User: What is the target?

Model: It is a plasmid stabilization system protein from Methanolacinia, or possibly one domain of it. The binder is a nanobody.

User: Here is the target sequence: MNNIFSLVYGTDFKLKLKKICRNDKRFCNQIENKIVLIQENPKSGKAMKSVLKGTRRIHAGHYAIFYGIDYETRKIILMNIGHYDRLYTKK

And here is the starting nanobody: QVKLEESGGGLVQAGGSLRLSCAASGSTSGIGRMGWFRQAPGKEREFVADIRFIGDITYYADSVKGRFTIYRDNYKNTVYLQMNSLKPEDTAVYYCNAVLARSTVQYWGQGTQVTVSS

Predicted structure:
């Protein structure tokens, strides 16, 4: 049996992923690569601070993937994807 | 390493249906996508359909769109190809393919024959 973390997709993540993967196969490959990397090594992304505490960010080309880790159930929670400045507002 | 086992091929009349299965075993955790290619006698192997495991995103060759459906079972690392409205030109050996997401190493099954009689 494999020991990697399984995936849970956030509400809009899957739609954004489908749009990217239909429009730009090279970025789709980069996103796929990074998702598998975080399944194998969940702490590969940068830990976020302040209002995003408890989430992590990893780059795939010019996209950022925001995710959380559930160690107890061994799941990666895929929360959001897109350009960093457009995904959230600093306050 | 990954081992792929195909099943479900056979002989069917034009207009009929078949479902192919491909079960992956071994070191399957790194697979990024799985799919199907086919090769008719005297022709090059051609892409049929695949599914990316992230988001279950599907792709189809134009020649099979609307007639074939690819899907997978997360529990068994098994990918299926439902083939409807089969035509004699769909006759080929169908090969399962898996591609690792990080290394892009590919694995191939040994193939299963699909024969569509007119």
């Amino acid at each position: 049996m494999n020991n990697i973390f399984s995936l849970v997709y956030g509400t809009d993540f899957k739609l954004k992923l489908k749009k990217i993967c239909r429009n730009d196969k090279r970025f789709c490959n980069q996103i796929e690569n990074k998702i598998v990397l975080i399944q194998e090594n969940p702490k590969s992304g940068k830990a976020m601070k302040s209002v995003l505490k408890g989430t992590r960010r990893i780059h795939a080309g010019h996209y950022a993937i925001f995710y959380g880790i559930d160690y107890e159930t061994r799941k990666i929670i895929l929360m959001n994807i897109g350009h960093y400045d457009r995904l959230y507002t600093k306050k | 390493q990954v081992k792929l086992e195909e099943s479900g091929g056979g002989l069917v009349q034009a207009g009929g249906s078949l479902r192919l299965s491909c079960a992956a075993s071994g070191s399957t955790s790194g697979i990024g996508r799985m799919g199907w290619f086919r090769q008719a006698p005297g022709k090059e192997r051609e892409f049929v359909a695949d599914i990316r495991f992230i988001g279950d995103i599907t792709y189809y060759a134009d020649s099979v769109k609307g007639r074939f459906t690819i899907y997978r079972d997360n529990y068994k690392n098994t990918v299926y190809l439902q083939m409807n409205s089969l035509k004699p030109e769909d006759t080929a050996v169908y090969y399962c393919n898996a591609v690792l997401a990080r290394s892009t190493v590919q694995y191939w099954g040994q193939g299963t024959q699909v024969t569509v009689s007119s």

Where is the site?

Model: It is mostly helical, including target K14 to C21 and K25 to E40, with Y9 on a strand and I4 in a loop. Numbering runs sequentially along each chain and follows no antibody scheme. All structures and binding effects here are computed; none is measured.

User: Call the best design so far the parent. Can the nanobody's A101E variant out-bind it?

Model: No, it is predicted to fall far short. In CDR3, A101 rests against target E32 and V36, while the variant has no reliable pose. Glutamate probably crowds this spot and brings a negative charge too near E32.

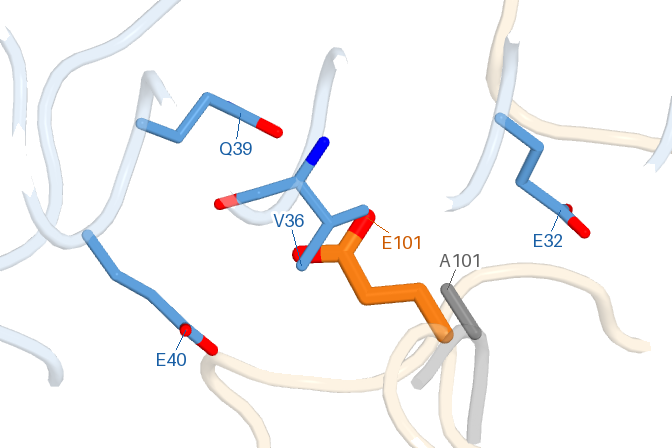
A101E on the parent's pose near target E32, V36, Q39 and E40, with the old side chain gray, the new one orange and target residues blue. Dashes in these pictures mark polar contacts in a single prediction; the text goes by what most predictions agree on, which may be fewer bonds.

User: Where does T58Q+R102I land relative to the parent?

Model: Far below it in predicted binding, with no dependable placement. In CDR2, T58 makes a backbone hydrogen bond to target R22. In CDR3, R102 hydrogen-bonds to target N33, lies along N33, V36 and L37, and forms a salt bridge with E40. Isoleucine cannot supply those polar side-chain interactions, but either mutation could be responsible.

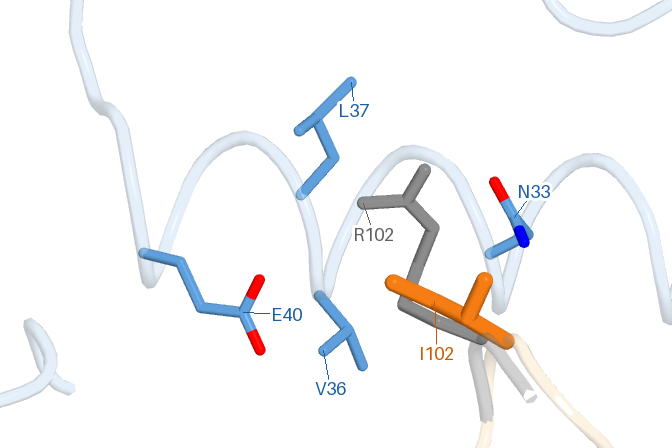
R102I on the parent's pose, with target N33, V36, L37 and E40.

User: Where does R102L stand against the parent?

Model: Behind it, by prediction, and the model cannot settle on a pose. Leucine could suit target V36 and L37, but it gives up arginine's hydrogen bond and salt bridge, which this parent may depend on.

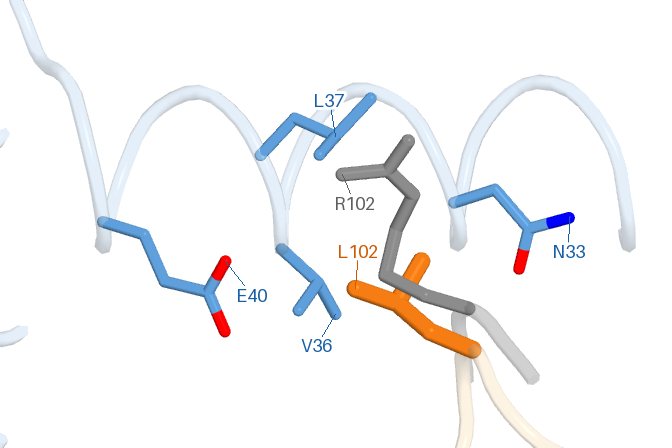
R102L beside target N33, V36, L37 and E40.

User: Evaluate S29F+D50A: better binder, worse binder, or equivalent?

Model: A better binder, as modelled. In CDR1, S29 touches target N2 and I4. F29 trades N2 for a wider patch of I4, V36, Q39 and E40, where its ring can cover nonpolar surface. Position 50 in CDR2 has no lasting target contact before or after. The ring is the visible explanation, though D50A may contribute indirectly. Both mutations carry forward.

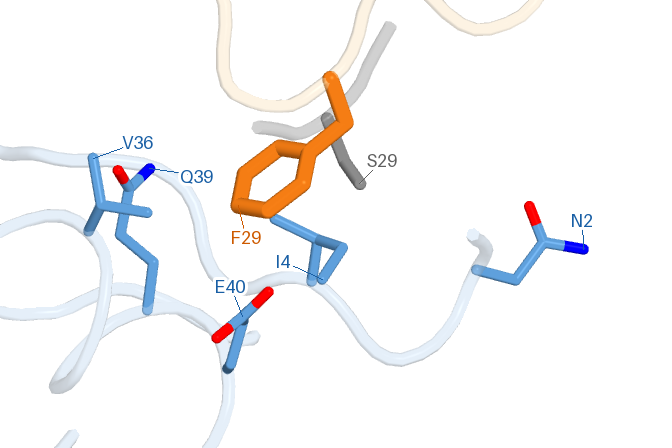
S29F among target N2, I4, V36, Q39 and E40.

User: Would you expect R52S+R102E to help the nanobody engage the target?

Model: No, it should hinder engagement severely, and no credible pose emerges. In CDR2, R52 leans on target C28, hydrogen-bonds to N29 and forms a salt bridge with E32. Serine is short and uncharged, while E102 puts an acid where arginine pairs with target E40. Both salt bridges are forfeited at once, so the blame cannot be divided.

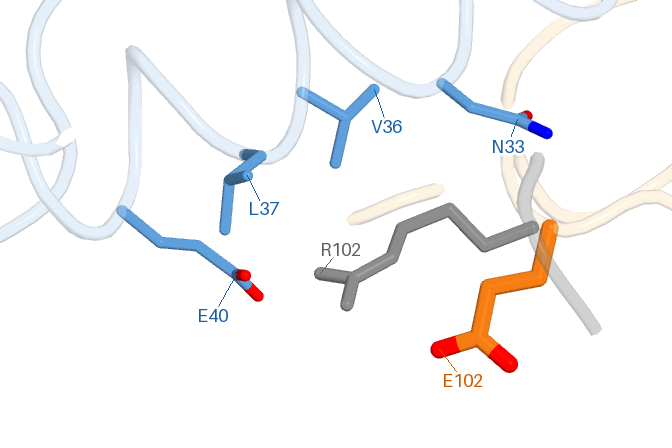
R102E on the parent's pose, near target N33, V36, L37 and E40.

User: Can G32F+R52K out-bind the parent?

Model: No, it falls far short in the predictions, without a trustworthy pose. Nanobody G32, in CDR1, only grazes target E32, and there may be no room for a ring. Lysine keeps the charge at 52 but lacks arginine's branched tip, which can serve target N29 and E32 together. Either change could be the problem.

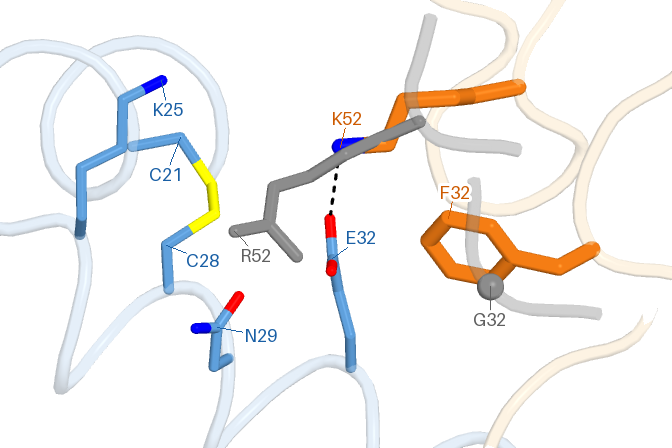
R52K and G32F, with target C21, K25, C28, N29 and E32.

User: Where does G55L+R102L land relative to the parent?

Model: Above it in predicted binding, so it becomes the parent. In CDR2, G55 offers only a backbone hydrogen bond to target Y9. L55 replaces that with packing against Y9, K14, L17 and K18, whose side chains, lysine stems included, offer nonpolar surface. L102 loses the E40 salt bridge but keeps a backbone hydrogen bond to target N33 and covers N33, V36 and L37. Nanobody A101 gains a backbone bond to N33, while I57 leaves L17. Since R102L alone lowered the starting design's predicted binding, G55L is the likelier source of the gain.

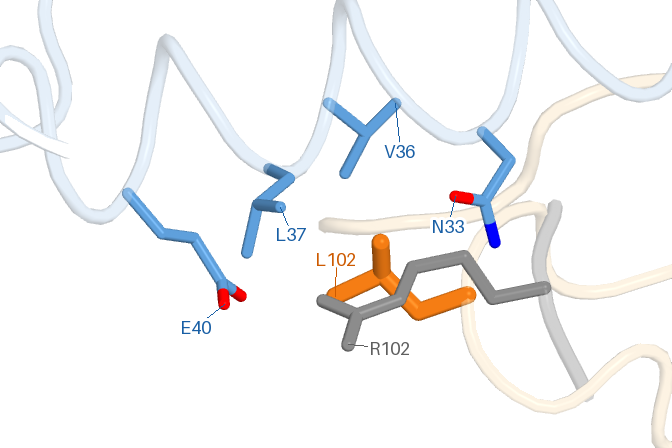
R102L against target N33, V36, L37 and E40.

User: Where does L55R stand against the parent?

Model: Far behind in computed binding, with no reliable pose. Arginine would place a positive charge where leucine nestles beside target K14 and K18, so repulsion and lost hydrophobic packing are plausible causes.

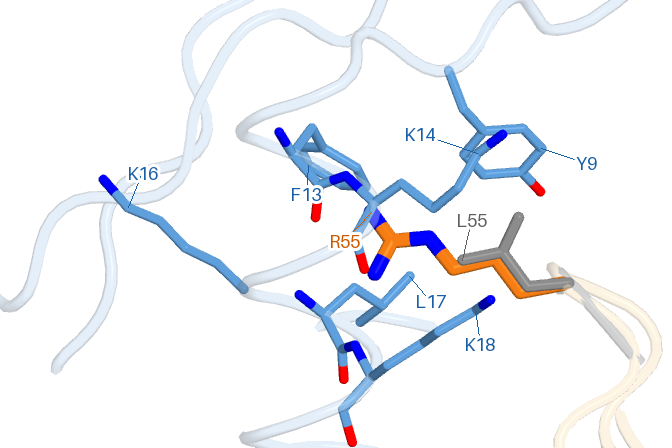
L55R on the parent's pose, among target Y9, K14, L17 and K18.

User: Evaluate G32H+Y59S: better, worse, or equivalent?

Model: A much worse predicted binder, which the model cannot place with confidence. In CDR2, Y59 hydrogen-bonds to the backbone of target C21 and rests on K25, a reach serine probably cannot match. Histidine also adds bulk at nanobody G32, next to target E32. The two effects cannot be separated.

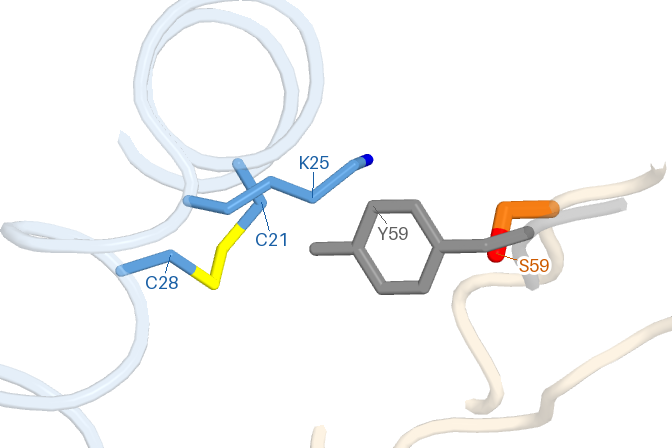
Y59S near target C21, K25 and C28.

User: Would you expect L55V to help engagement?

Model: No, it should hinder it. Valine keeps target L17 and K18 and picks up C21, but loses Y9 and K14. Nanobody R52 gains contact with C21 and I54 a backbone hydrogen bond to Y9, while nanobody R33 loses its salt bridge with target E32. Valine appears too short to span the patch leucine covers.

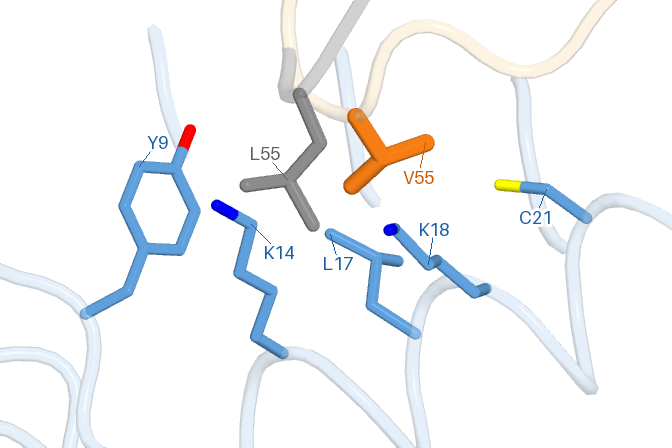
L55V with target Y9, K14, L17, K18 and C21.

User: Can R52S+L55T out-bind the parent?

Model: No, it is predicted to fall far short, and its placement is uncertain. Serine gives up the arginine that links target C28, N29 and E32. Threonine is shorter and more polar than leucine, probably a poor match for Y9 and L17. Both changes could contribute.

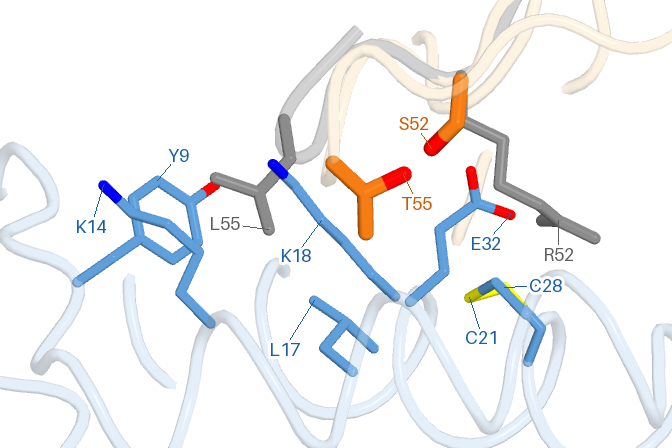
L55T and R52S on the parent's pose, with target Y9, L17, C28 and E32.

User: Where does A101S land relative to the parent?

Model: Far below it, as computed. Serine keeps the contact with target E32 and the backbone hydrogen bond to N33, but loses V36. Neighboring L102 also loses its backbone bond to N33. That is a large cost for one hydroxyl, suggesting a snug spot that prefers a small nonpolar group.

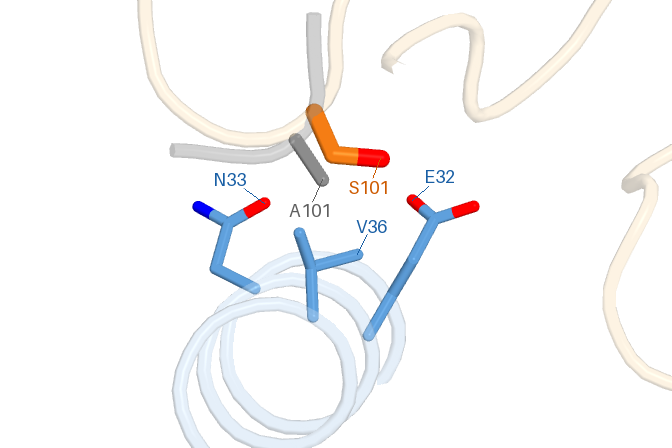
A101S beside target E32, N33 and V36.

User: Where does R52G+L102Q stand against the parent?

Model: Far behind in predicted binding, with no convincing pose. Glycine removes the whole side chain that engages target C28, N29 and E32. Glutamine puts a polar amide where leucine covers V36 and L37. Losing R52 is a likely cause, but this step does not isolate it.

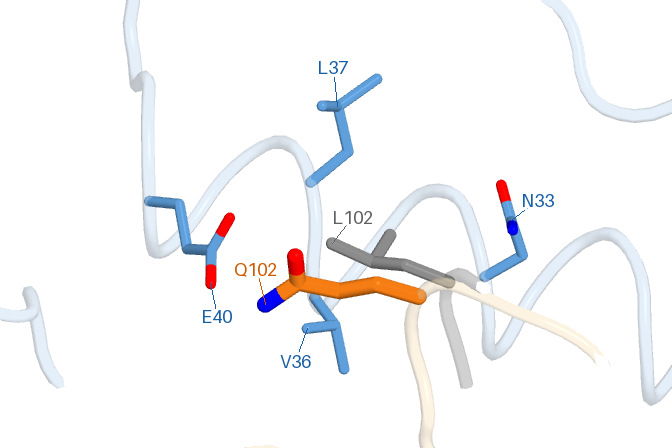
L102Q on the parent's pose, near target N33, V36, L37 and E40.

User: Evaluate G30V+R33S: better, worse, or equivalent?

Model: Much worse by prediction, and no pose is dependable. Both positions are in CDR1. G30 just brushes target V36, so valine may crowd it. Nanobody R33 hydrogen-bonds to target N29 and forms a salt bridge with E32, sharing both partners with R52. Serine probably cannot fill that role, though either mutation might explain the drop.

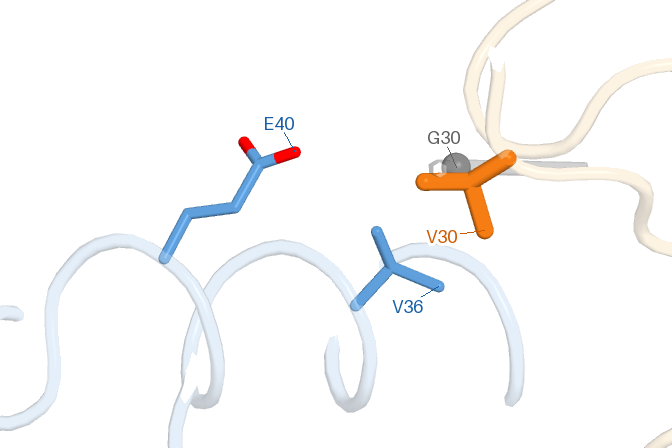
G30V near target V36 and E40.

User: Would you expect L102R to help engagement?

Model: Yes, it should help, and it becomes the parent. Arginine keeps leucine's backbone hydrogen bond to target N33 and its packing along N33, V36 and L37, then adds another hydrogen bond to N33. The earlier E40 salt bridge does not reappear, so the gain plausibly comes from pairing a long nonpolar stem with a polar tip. This reversal also singles out G55L as the helpful half of G55L+R102L.

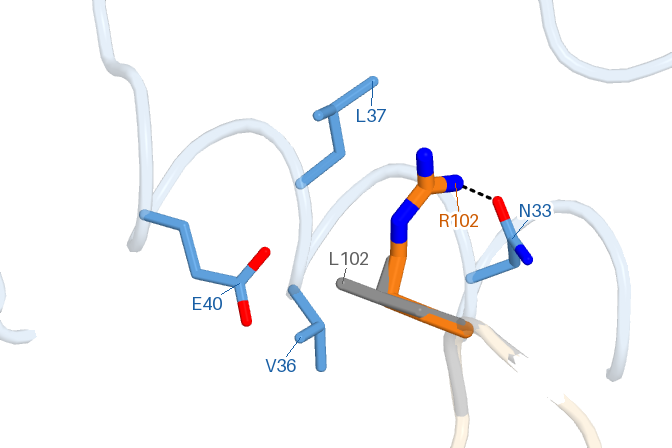
L102R alongside target N33, V36, L37 and E40.

User: Can R52S alone out-bind the parent?

Model: No, its predicted binding falls far short. Serine manages a hydrogen bond to target E32 but loses the salt bridge and the contacts with C28 and N29. The pose shifts: nanobody I54 meets V36, L55 touches E32 and bonds to Y9 through its backbone, and F29 leaves I4, V36 and Q39. R52 therefore seems to hold the whole interface in register.

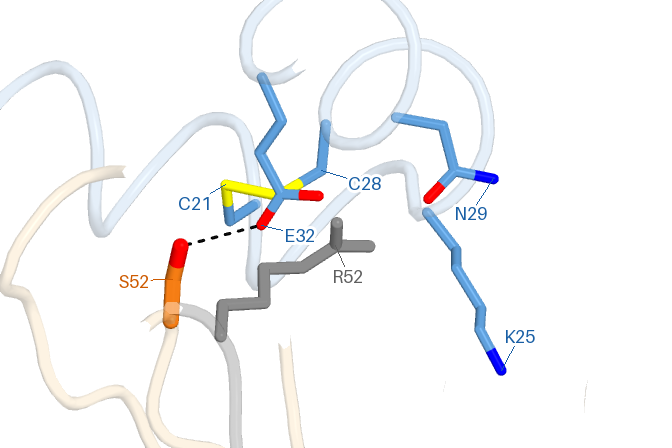
R52S with target C21, K25, C28, N29 and E32.

User: Where does G30A+R102E land relative to the parent?

Model: Far below it in modelled binding. A30 loses glycine's faint touch on target V36. E102 keeps only V36, drops the hydrogen bonds to N33, and sits near the like charge of E40. Nanobody I54 gains packing on target Y9 and I35, evidently without compensating. Repulsion is a plausible cause, although G30A may share the blame.

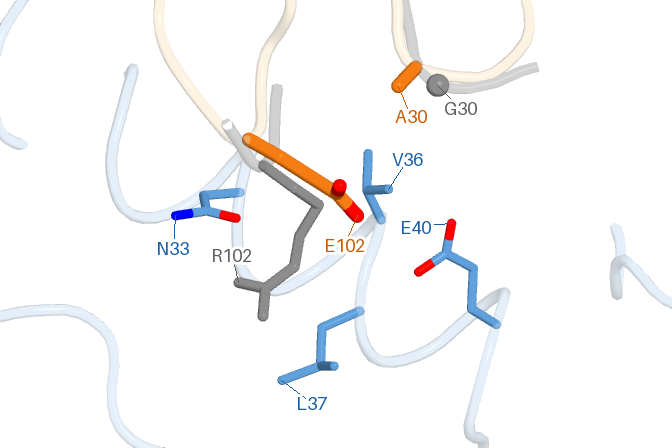
R102E and G30A, with target N33, V36, L37 and E40.

User: Where does L55I stand against the parent?

Model: Behind it, by prediction. Isoleucine keeps target K14, L17 and K18 but loses Y9, to which nanobody I54 now makes a backbone hydrogen bond. Like valine, it branches right next to the backbone and misses that ring, so shape seems to matter as well as hydrophobicity.

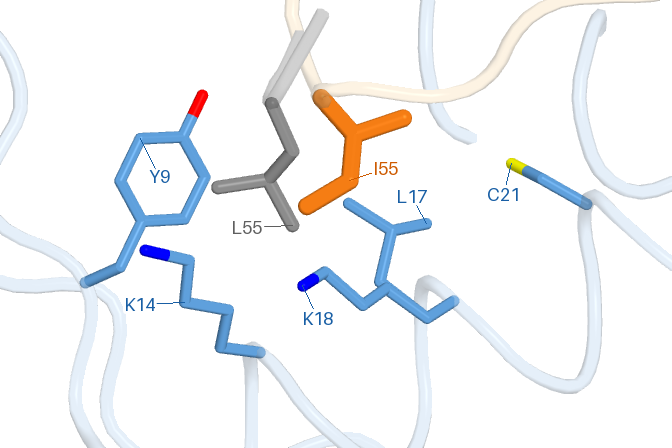
L55I among target Y9, K14, L17, K18 and C21.

User: Which design is best overall?

Model: It is S29F+D50A+G55L, with the original R102 restored. It is predicted to bind far better than the start, with a confidently modelled interface.

Its sequence is: QVKLEESGGGLVQAGGSLRLSCAASGSTFGIGRMGWFRQAPGKEREFVAAIRFILDITYYADSVKGRFTIYRDNYKNTVYLQMNSLKPEDTAVYYCNAVLARSTVQYWGQGTQVTVSS

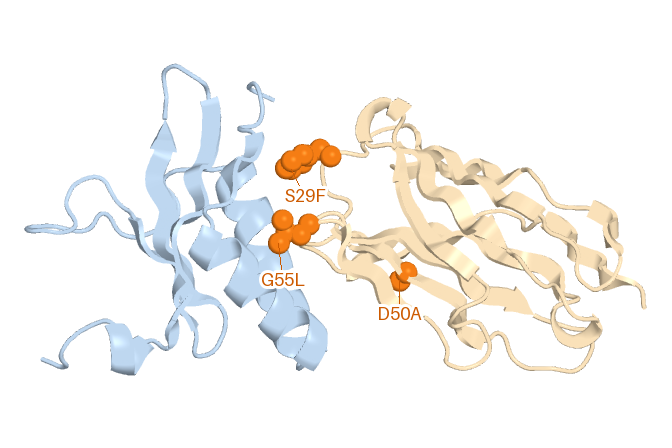
The final complex, with the target pale blue, the nanobody pale orange and side chains that differ from the start as orange spheres.

User: What does this target want from a binder?

Model: The predictions favor a charged center flanked by hydrophobic packing. At the center, nanobody R52 and R33 both engage target N29 and E32, with the evidence clearest for R52. On one side, leucine at 55 best fits target Y9, K14, L17 and K18, supported by nanobody I54 on L17, I57 on C21 and Y59 on C21 and K25. On the other, aromatic F29 covers target I4, V36, Q39 and E40, though it is only tested together with D50A. In CDR3, the predictions favor small, nonpolar A101 against V36, and arginine at 102 for packing and hydrogen bonding at target N33.

They disfavor acids at 101 or 102, near target E32 and E40, as well as serine at 101, shortening R52, and a positive charge or early-branching side chain at 55. Nanobody G30 and G32 are safest left as glycine, although their replacements are only seen alongside other mutations.